The binder covered a patch of β-strands and neighbouring loops near the C-terminus of a GNAT acetyltransferase domain from Pseudomonadota. Every structure and outcome described here came from modelling and has not been checked by experiment.

Target sequence: MTFNYLRPVLFGSTQASGSQTMLTVSRIKTLPDDIEVLSAPANLEGLRFVARLVDEFRSGSNTFSEPGEALFEVRVSGELVAIGGLNVDPYTSSRAVGRVRRTYVHPEHRSRGIGAALIEAIEKHAHGKFDLLRLRTESEAASRFYVRVGFSLVSGDPEVSHVKCLRHP

Starting nanobody (VHH) sequence: QVQLVESGGGLVQAGGSLRLSCAASRSTWLVVAMGWYRQAPGKQRELVADILDNGSIKYADSVKGRFTIARDNAKNTAYLQMNSLKPEDTAVYYCNAFLYNGVLLNLWGQGTQVTVSS

The predicted pose of the binder on its target:
């Protein structure tokens, strides 16, 4: 089953009209044909996890297909601008813990609410399936983003930097 | 071991007010959620109000506009201000908290009686 999360995004680049560009957040069951739009800039930033996402999906080792799992894409006017997923957390035996995995926003589309829309879609999908979301990031910018969207910074576990309780939708 | 310490119940006339408090004692765990459920005799326990460490709040429809939940993260304490109390608010009120330190712990308080007389 595919859930599409439709969210209008207003770009202020056209002063006379205040035009709206259509932002679409969609659950996907296969990798986008145009995934290179994300993997190329990720590679230039020295980030390996988009390539790892692609390798693991194509090999079948992680297709985001266990109960409760999902992979999402974000498009702006048909162009792929972000990807991110939800796994059962592999670093704990509890199946009530989900993990935000492989989240990337194209550099030219950052700071425009796209990351927040993606996390919102992941959280809506996770609600009723997981009690807690976890993730790991070493990036200070990503850490500030996750705190802004309601995650809490934690320490004491090398596989976890942020957690969020899913008691509220 | 972490415990929830509850206070603030009692008997009050309809239209009156009470304030409940719940503290997670001596915890180095992150208190990710705190709230109250209530149970009247012969009924199932139901949500009253809940607050997350990120400030998100949820109320039961029956108490919206009358009850206010807040938390003091420095003290790991939540407060429930109950105004405009009605006889149907009569119940045992249970504090509930989710705590995290690598595992998620679901704790319940012992409960405090609230009785609203007409």
């Amino acid at each position: 089953m595919t859930f599409n999360y439709l969210r209008p995004v207003l770009f202020g680049s056209t002063q006379a009209s205040g035009s709206q560009t259509m932002l679409t957040v969609s659950r996907i069951k296969t990798l986008p044909d145009d995934i290179e739009v994300l993997s190329a800039p990720a590679n230039l930033e020295g980030l390996r996890f988009v390539a790892r996402l692609v390798d693991e999906f194509r090999s079948g080792s992680n297709t985001f297909s266990e109960p409760g799992e999902a992979l999402f894409e974000v498009r702006v006017s048909g162009e792929l601008v972000a990807i991110g997923g939800l796994n059962v957390d592999p670093y704990t035996s509890s199946r009530a813990v989900g993990r935000v995995r492989r989240t990337y926003v194209h550099p030219e589309h950052r700071s425009r609410g796209i990351g927040a829309a993606l996390i919102e879609a992941i959280e809506k999908h996770a609600h009723g399936k997981f009690d807690l979301l976890r993730l790991r990031t070493e990036s200070e910018a990503a850490s500030r983003f996750y705190v802004r969207v309601g995650f809490s910074l934690v320490s004491g576990d090398p596989e976890v930097s942020h957690v969020k309780c899913l008691r509220h939708p | 071991q972490v415990q929830l310490v509850e206070s603030g119940g009692g008997l009050v006339q309809a239209g009156g007010s009470l304030r409940l408090s719940c503290a997670a004692s001596r915890s180095t765990w992150l208190v990710v959620a705190m709230g109250w459920y209530r149970q009247a005799p012969g009924k199932q326990r139901e949500l009253v109000a809940d607050i997350l460490d990120n400030g998100s709040i949820k109320y039961a429809d029956s108490v919206k506009g009358r009850f206010t939940i807040a938390r003091d993260n420095a003290k790991n304490t939540a407060y429930l201000q109950m105004n405009s109390l009605k006889p149907e608010d009569t119940a045992v009120y249970y504090c509930n908290a989710f705590l995290y330190n690598g595992v998620l712990l679901n704790l319940w308080g012992q409960g405090t009686q609230v009785t609203v007389s007409s």

Residues are numbered sequentially along each chain, rather than by an antibody scheme. On the target, the strands presented Leu132, Arg134, Val163 and Cys165, while the loops supplied Gly150, Ser152, Val154, Arg167 and His168. Each step made one change to the binder and was compared with the working design, the best found up to that point.

## Step 1: Leu30→Met

The Leu30→Met variant showed improved predicted binding and became the working design. In CDR1, leucine had only grazed the target's Ser152, Val154 and Val163, whereas methionine settled against both valines. Its longer, unbranched side chain probably reached this hydrophobic surface more easily.

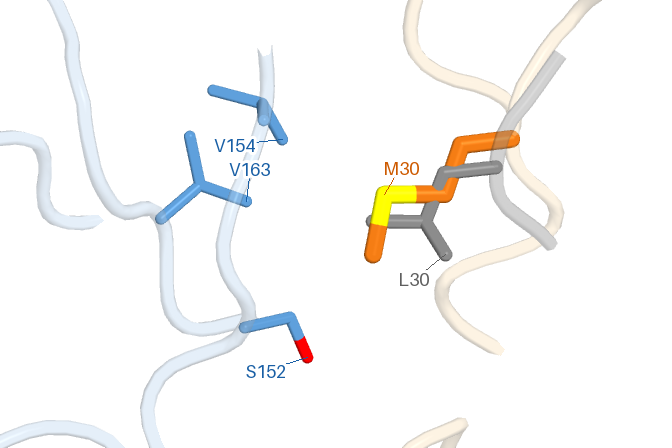
Leu30→Met near target Ser152, Val154 and Val163, with the old side chain gray, the new one orange and target residues blue. The close-ups each come from a single predicted structure, whose polar contacts are dashed; a bond that most other predictions lack is treated as absent in the text.

## Step 2: Leu104→Pro

According to the model, Leu104→Pro increased binding, and it was carried forward. This CDR3 position exchanged a contact with the target's Leu132 for one with its Val97. Proline restricts the backbone and may have steadied the loop, though the exchange of contacts alone did not explain the gain.

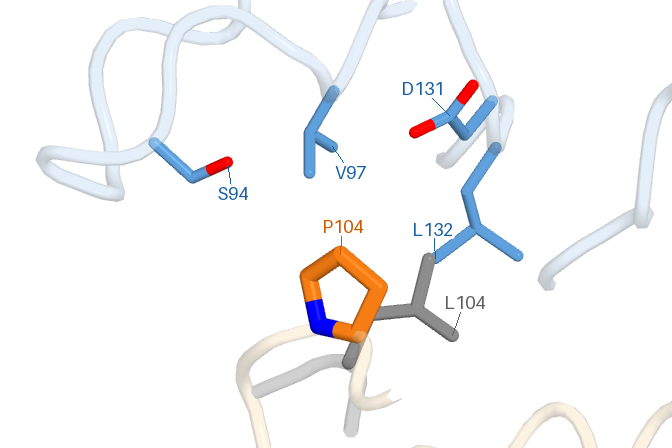
Leu104→Pro with target Ser94, Val97, Asp131 and Leu132.

## Step 3: Phe98→Tyr

Set against the working design, Phe98→Tyr was about equal in predicted binding, so phenylalanine stayed. The CDR3 phenylalanine had touched the target's Asp131, Leu132, Cys165 and Arg167; tyrosine kept only the last two. Those contacts apparently sufficed, and the added hydroxyl found no hydrogen-bond partner on the target.

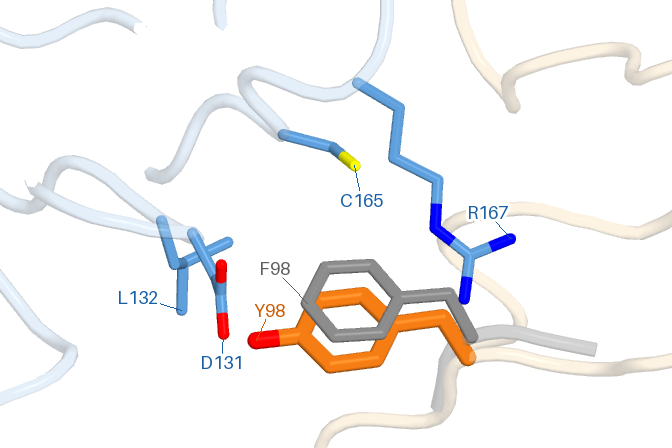
Phe98→Tyr with target Asp131, Leu132, Cys165 and Arg167.

## Step 4: Gly102→Arg

With Gly102→Arg, the target was expected to be held about equally tightly, and the change was not kept. Arginine preserved this CDR3 position's backbone hydrogen bond to the target's Arg134. It also lay against the target's Asp157, formed a salt bridge with it and hydrogen-bonded to the backbone of Gly156. The cost of desolvating and ordering a long, charged side chain may have cancelled these gains.

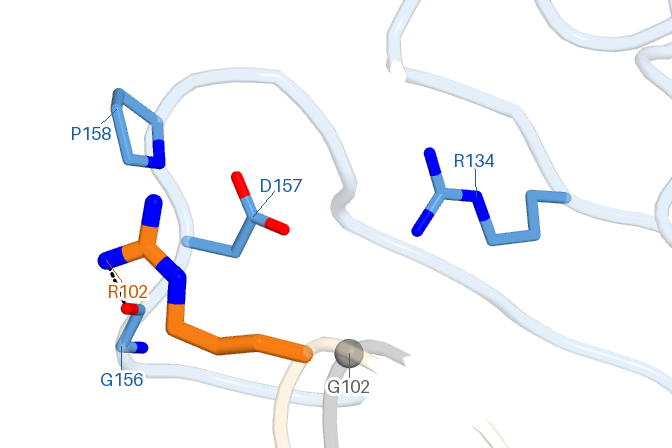
Gly102→Arg with target Arg134, Gly156, Asp157 and Pro158.

## Step 5: Leu52→Val

Following Leu52→Val, the binder was predicted to bind far less tightly, and leucine was retained. From CDR2, it had rested against the target's Cys165, Arg167 and His168; the shorter valine merely brushed Gly150 and Ser152. The binder's Met30, Val32 and Ala33 also lost contacts, suggesting a wider shift. New hydrogen bonds from binder Asn54 to the target backbone, and closer contact between binder Asp50 and target Arg167, did not compensate.

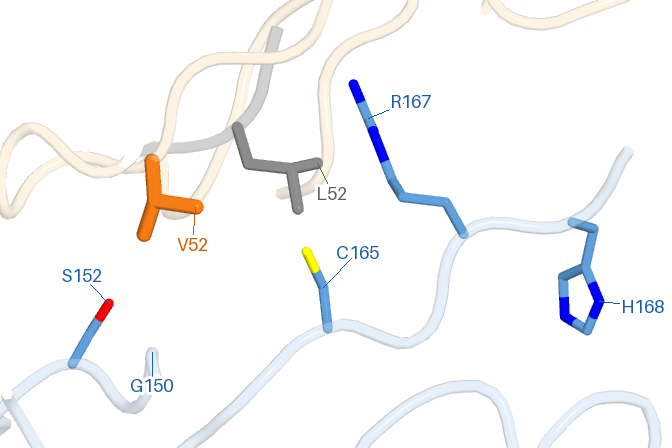
Leu52→Val with target Gly150, Ser152, Cys165, Arg167 and His168.

## Step 6: Val103→Ile

Once Val103→Ile was introduced, the modelled interaction persisted essentially unaltered, so valine stayed. Both CDR3 side chains only skimmed the target's Thr92, which probably left the extra carbon little to bury.

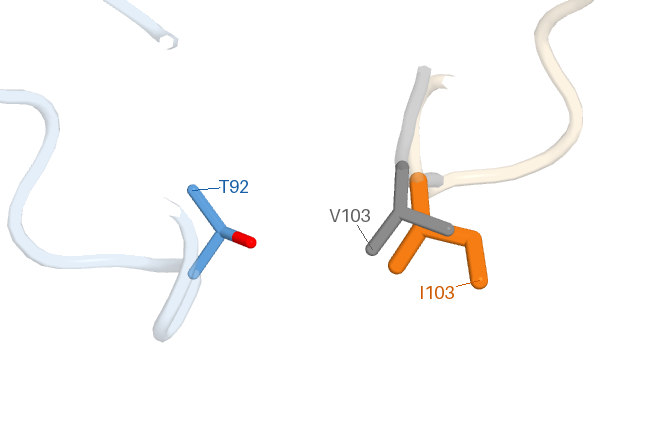
Val103→Ile near target Thr92.

## Step 7: Val32→Leu

The Val32→Leu variant showed stronger computed binding and joined Met30 and Pro104 in the working design. Valine in CDR1 had reached only the target's Cys165, while leucine spanned both Cys165 and Val163. Binder Met30 gave up its own contact with Val163, and binder Gly102 lost its hydrogen bond to target Arg134. Fuller hydrophobic coverage of the strand seemed to outweigh both losses.

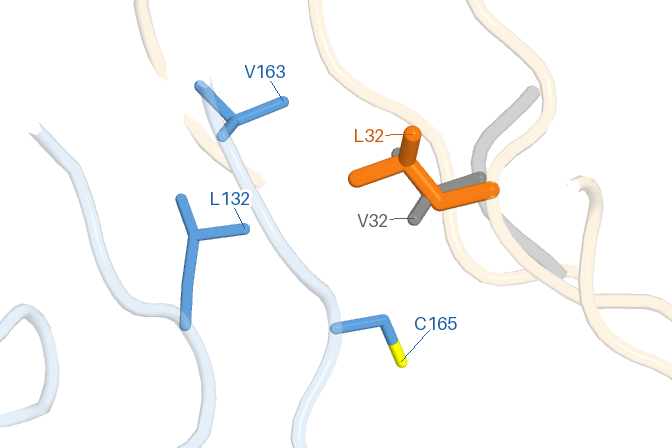
Val32→Leu with target Leu132, Val163 and Cys165.

## Step 8: Tyr100→Thr

According to the model, Tyr100→Thr decreased binding sharply, and it was dropped. The CDR3 tyrosine had lain against the target's Leu132, Arg134, Val154 and Val163 and hydrogen-bonded to Arg134. Threonine made only faint contact with Leu132 and Val163, and binder Asn54 eased away from target Gly150. The Gly102 backbone bond returned, but was apparently no substitute for a ring spanning this broad surface.

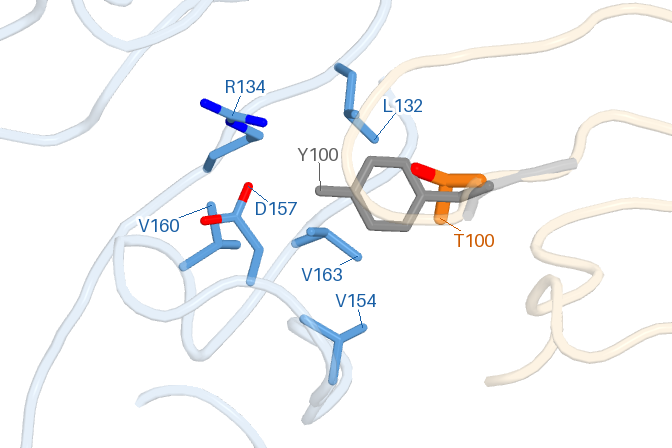
Tyr100→Thr with target Leu132, Arg134, Val154, Asp157, Val160 and Val163.

## Step 9: Phe98→Trp

Compared with the working design, Phe98→Trp was inferior in predicted binding and was set aside. Phenylalanine had covered the target's Leu132, Cys165 and Arg167, but tryptophan touched only Asp131. The larger indole probably could not fit where the six-membered ring had sat.

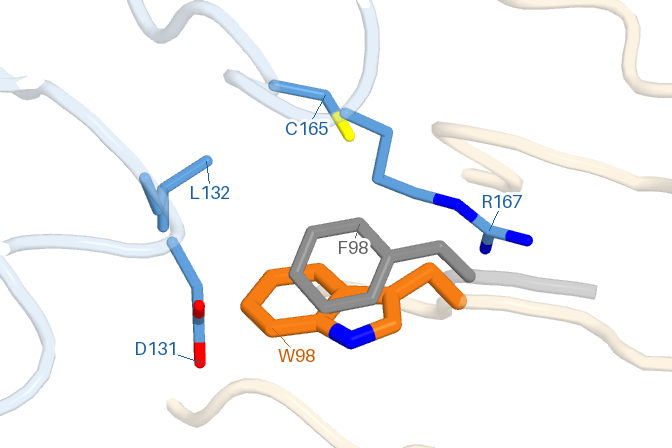
Phe98→Trp with target Asp131, Leu132, Cys165 and Arg167.

## Step 10: Ser56→His

With Ser56→His, the target was expected to be held more weakly, so serine remained. This CDR2 residue had nestled against the target's His168 and hydrogen-bonded to it, whereas histidine made no lasting target contact. Binder Leu52 also lost His168, and binder Asn54 loosened against target Gly150. A compact hydroxyl seemed to suit this space better than a ring.

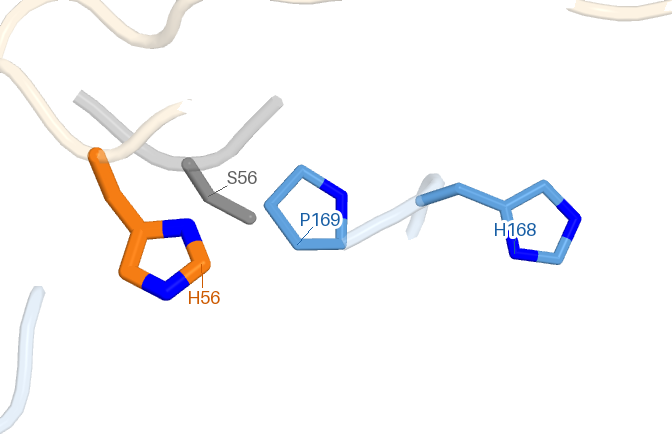
Ser56→His with target His168 and Pro169.

## Step 11: Leu52→Trp

Following Leu52→Trp, the binder was predicted to bind less tightly, and the change was discarded. Tryptophan met the target's Arg167 instead of His168. The hydrogen bonds from binder Asn54 to target Gly150 and from binder Ser56 to His168 disappeared, although binder Pro104 gained contact with target Leu132. Both valine and tryptophan had thus lost His168, suggesting that leucine's size and shape kept CDR2 seated.

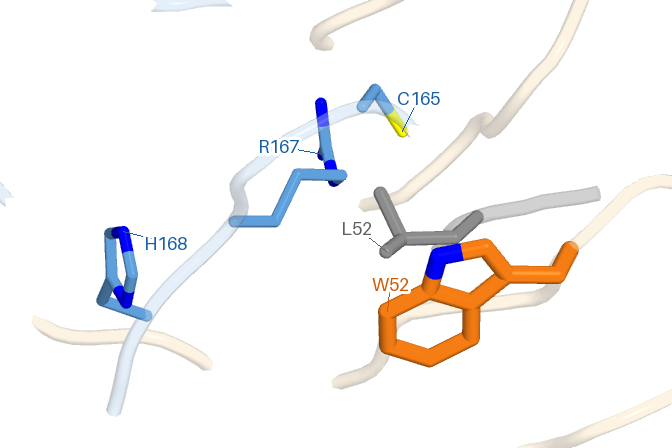
Leu52→Trp with target Cys165, Arg167 and His168.

## Step 12: Leu32→Arg

Once Leu32→Arg was introduced, the modelled interaction weakened greatly, and leucine stayed. Arginine still touched the target's Val163 but lost Cys165, while binder Met30 and Tyr100 both parted from target Val154. A charge without a partner probably disrupted a patch that had accommodated both valine and leucine.

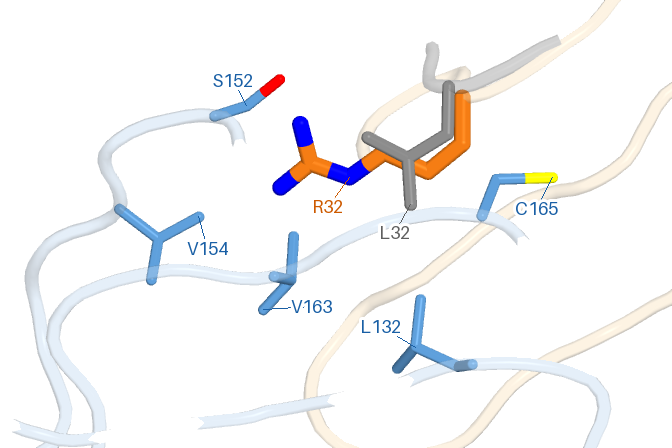
Leu32→Arg with target Leu132, Ser152, Val154, Val163 and Cys165.

## Step 13: Asp50→Tyr

The Asp50→Tyr variant showed greatly reduced predicted binding and was not kept. The CDR2 aspartate had formed a salt bridge with the target's Arg167 and a hydrogen bond with His168. Tyrosine merely leaned on His168, and binder Ala33, Leu52 and Asn54 lost contacts too. Both the missing charge and the added bulk may have contributed.

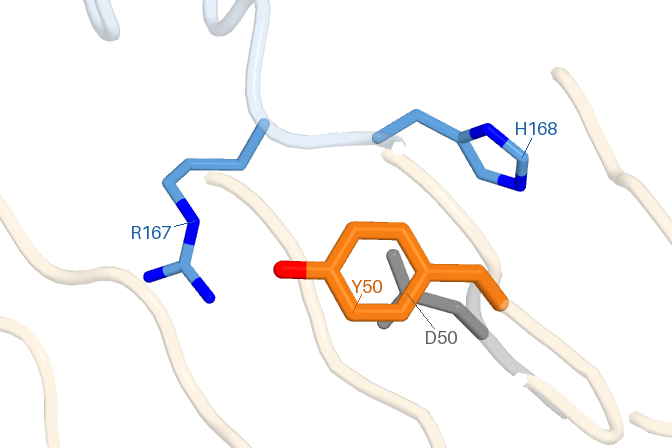
Asp50→Tyr with target Arg167 and His168.

## Step 14: Phe98→His

According to the model, Phe98→His decreased binding, so phenylalanine again remained. Histidine kept the target's Cys165 and reached Asp131 but lost Leu132 and Arg167; binder Asp50 meanwhile drew closer to target His168. Like tryptophan, and unlike the tolerated tyrosine, this smaller, more polar ring missed Arg167, suggesting that this contact mattered.

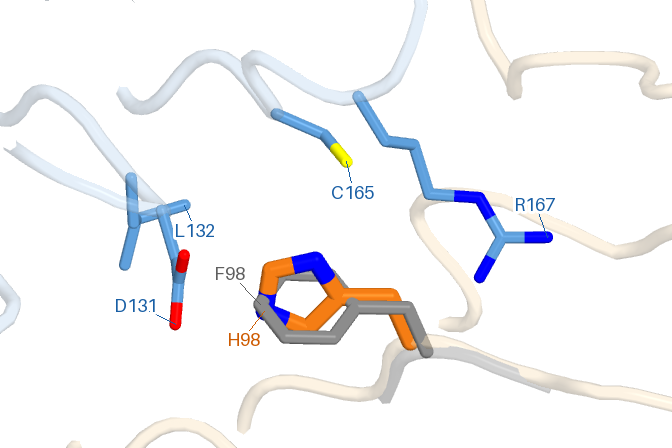
Phe98→His with target Asp131, Leu132, Cys165 and Arg167.

## Step 15: Ala33→Gly

Set against the working design, Ala33→Gly was indistinguishable in predicted binding, and alanine stayed. Removing this CDR1 methyl group left only a slight touch on the target's Arg167. Binder Leu52 gained contact with that arginine and binder Asp50 with target His168, perhaps making up the difference.

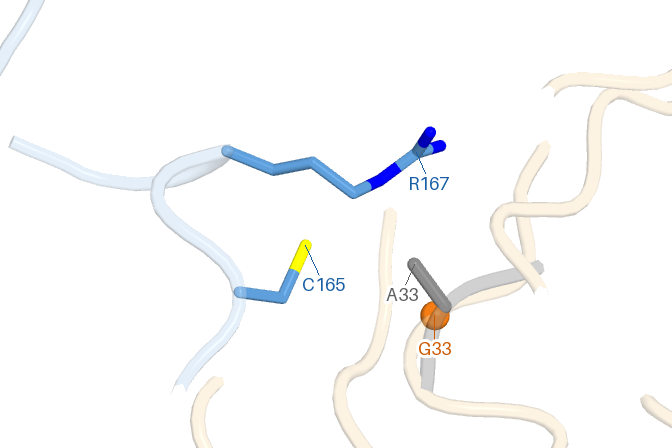
Ala33→Gly with target Cys165 and Arg167.

## Step 16: Ile57→Val

With Ile57→Val, the target was expected to be held about as tightly, and isoleucine was retained. Either CDR2 side chain scarcely reached the target's His168, consistent with a peripheral role. Binder Gly102 regained its backbone hydrogen bond and binder Asn54 loosened against target Gly150, without evident net effect.

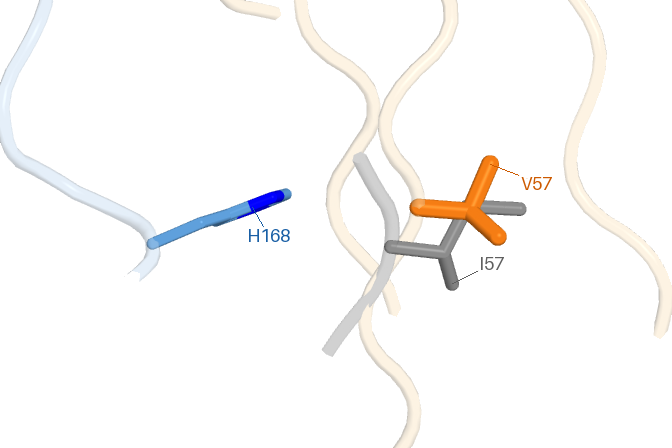
Ile57→Val near target His168.

## What the target wanted

The best design combined Leu30→Met, Val32→Leu and Leu104→Pro. Its predicted binding was far better than that of the starting design, and its interface was modelled with confidence.

Final sequence: QVQLVESGGGLVQAGGSLRLSCAASRSTWMVLAMGWYRQAPGKQRELVADILDNGSIKYADSVKGRFTIARDNAKNTAYLQMNSLKPEDTAVYYCNAFLYNGVPLNLWGQGTQVTVSS

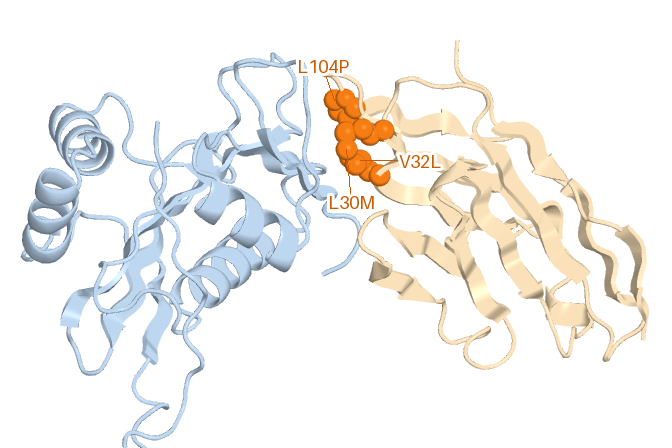
The final complex, with the target pale blue, the binder pale orange and side chains that differ from the start shown as orange spheres.

Over the target's Leu132, Val154, Val163 and Cys165, the predictions favored well-fitted hydrophobic side chains: methionine at binder position 30, leucine at 32, and tyrosine at 100, which also hydrogen-bonded to target Arg134. Position 98 suited phenylalanine or tyrosine lying across target Cys165 and Arg167, and position 104 favored proline beside target Val97.

Around the target's Arg167 and His168, they favored an acidic Asp50, a medium-sized Leu52 and a small, hydrogen-bonding Ser56 on the binder. Binder Asp53, Asn54, Lys58 and Asn96 also made contacts, but their importance was untested.

The predictions argued against arginine at binder position 32, bulky rings at 50, 52 or 56, shrinking 52 or 100, and tryptophan or histidine at 98. The changes tried at 33, 57, 102 and 103 made little difference, even when one added a salt bridge.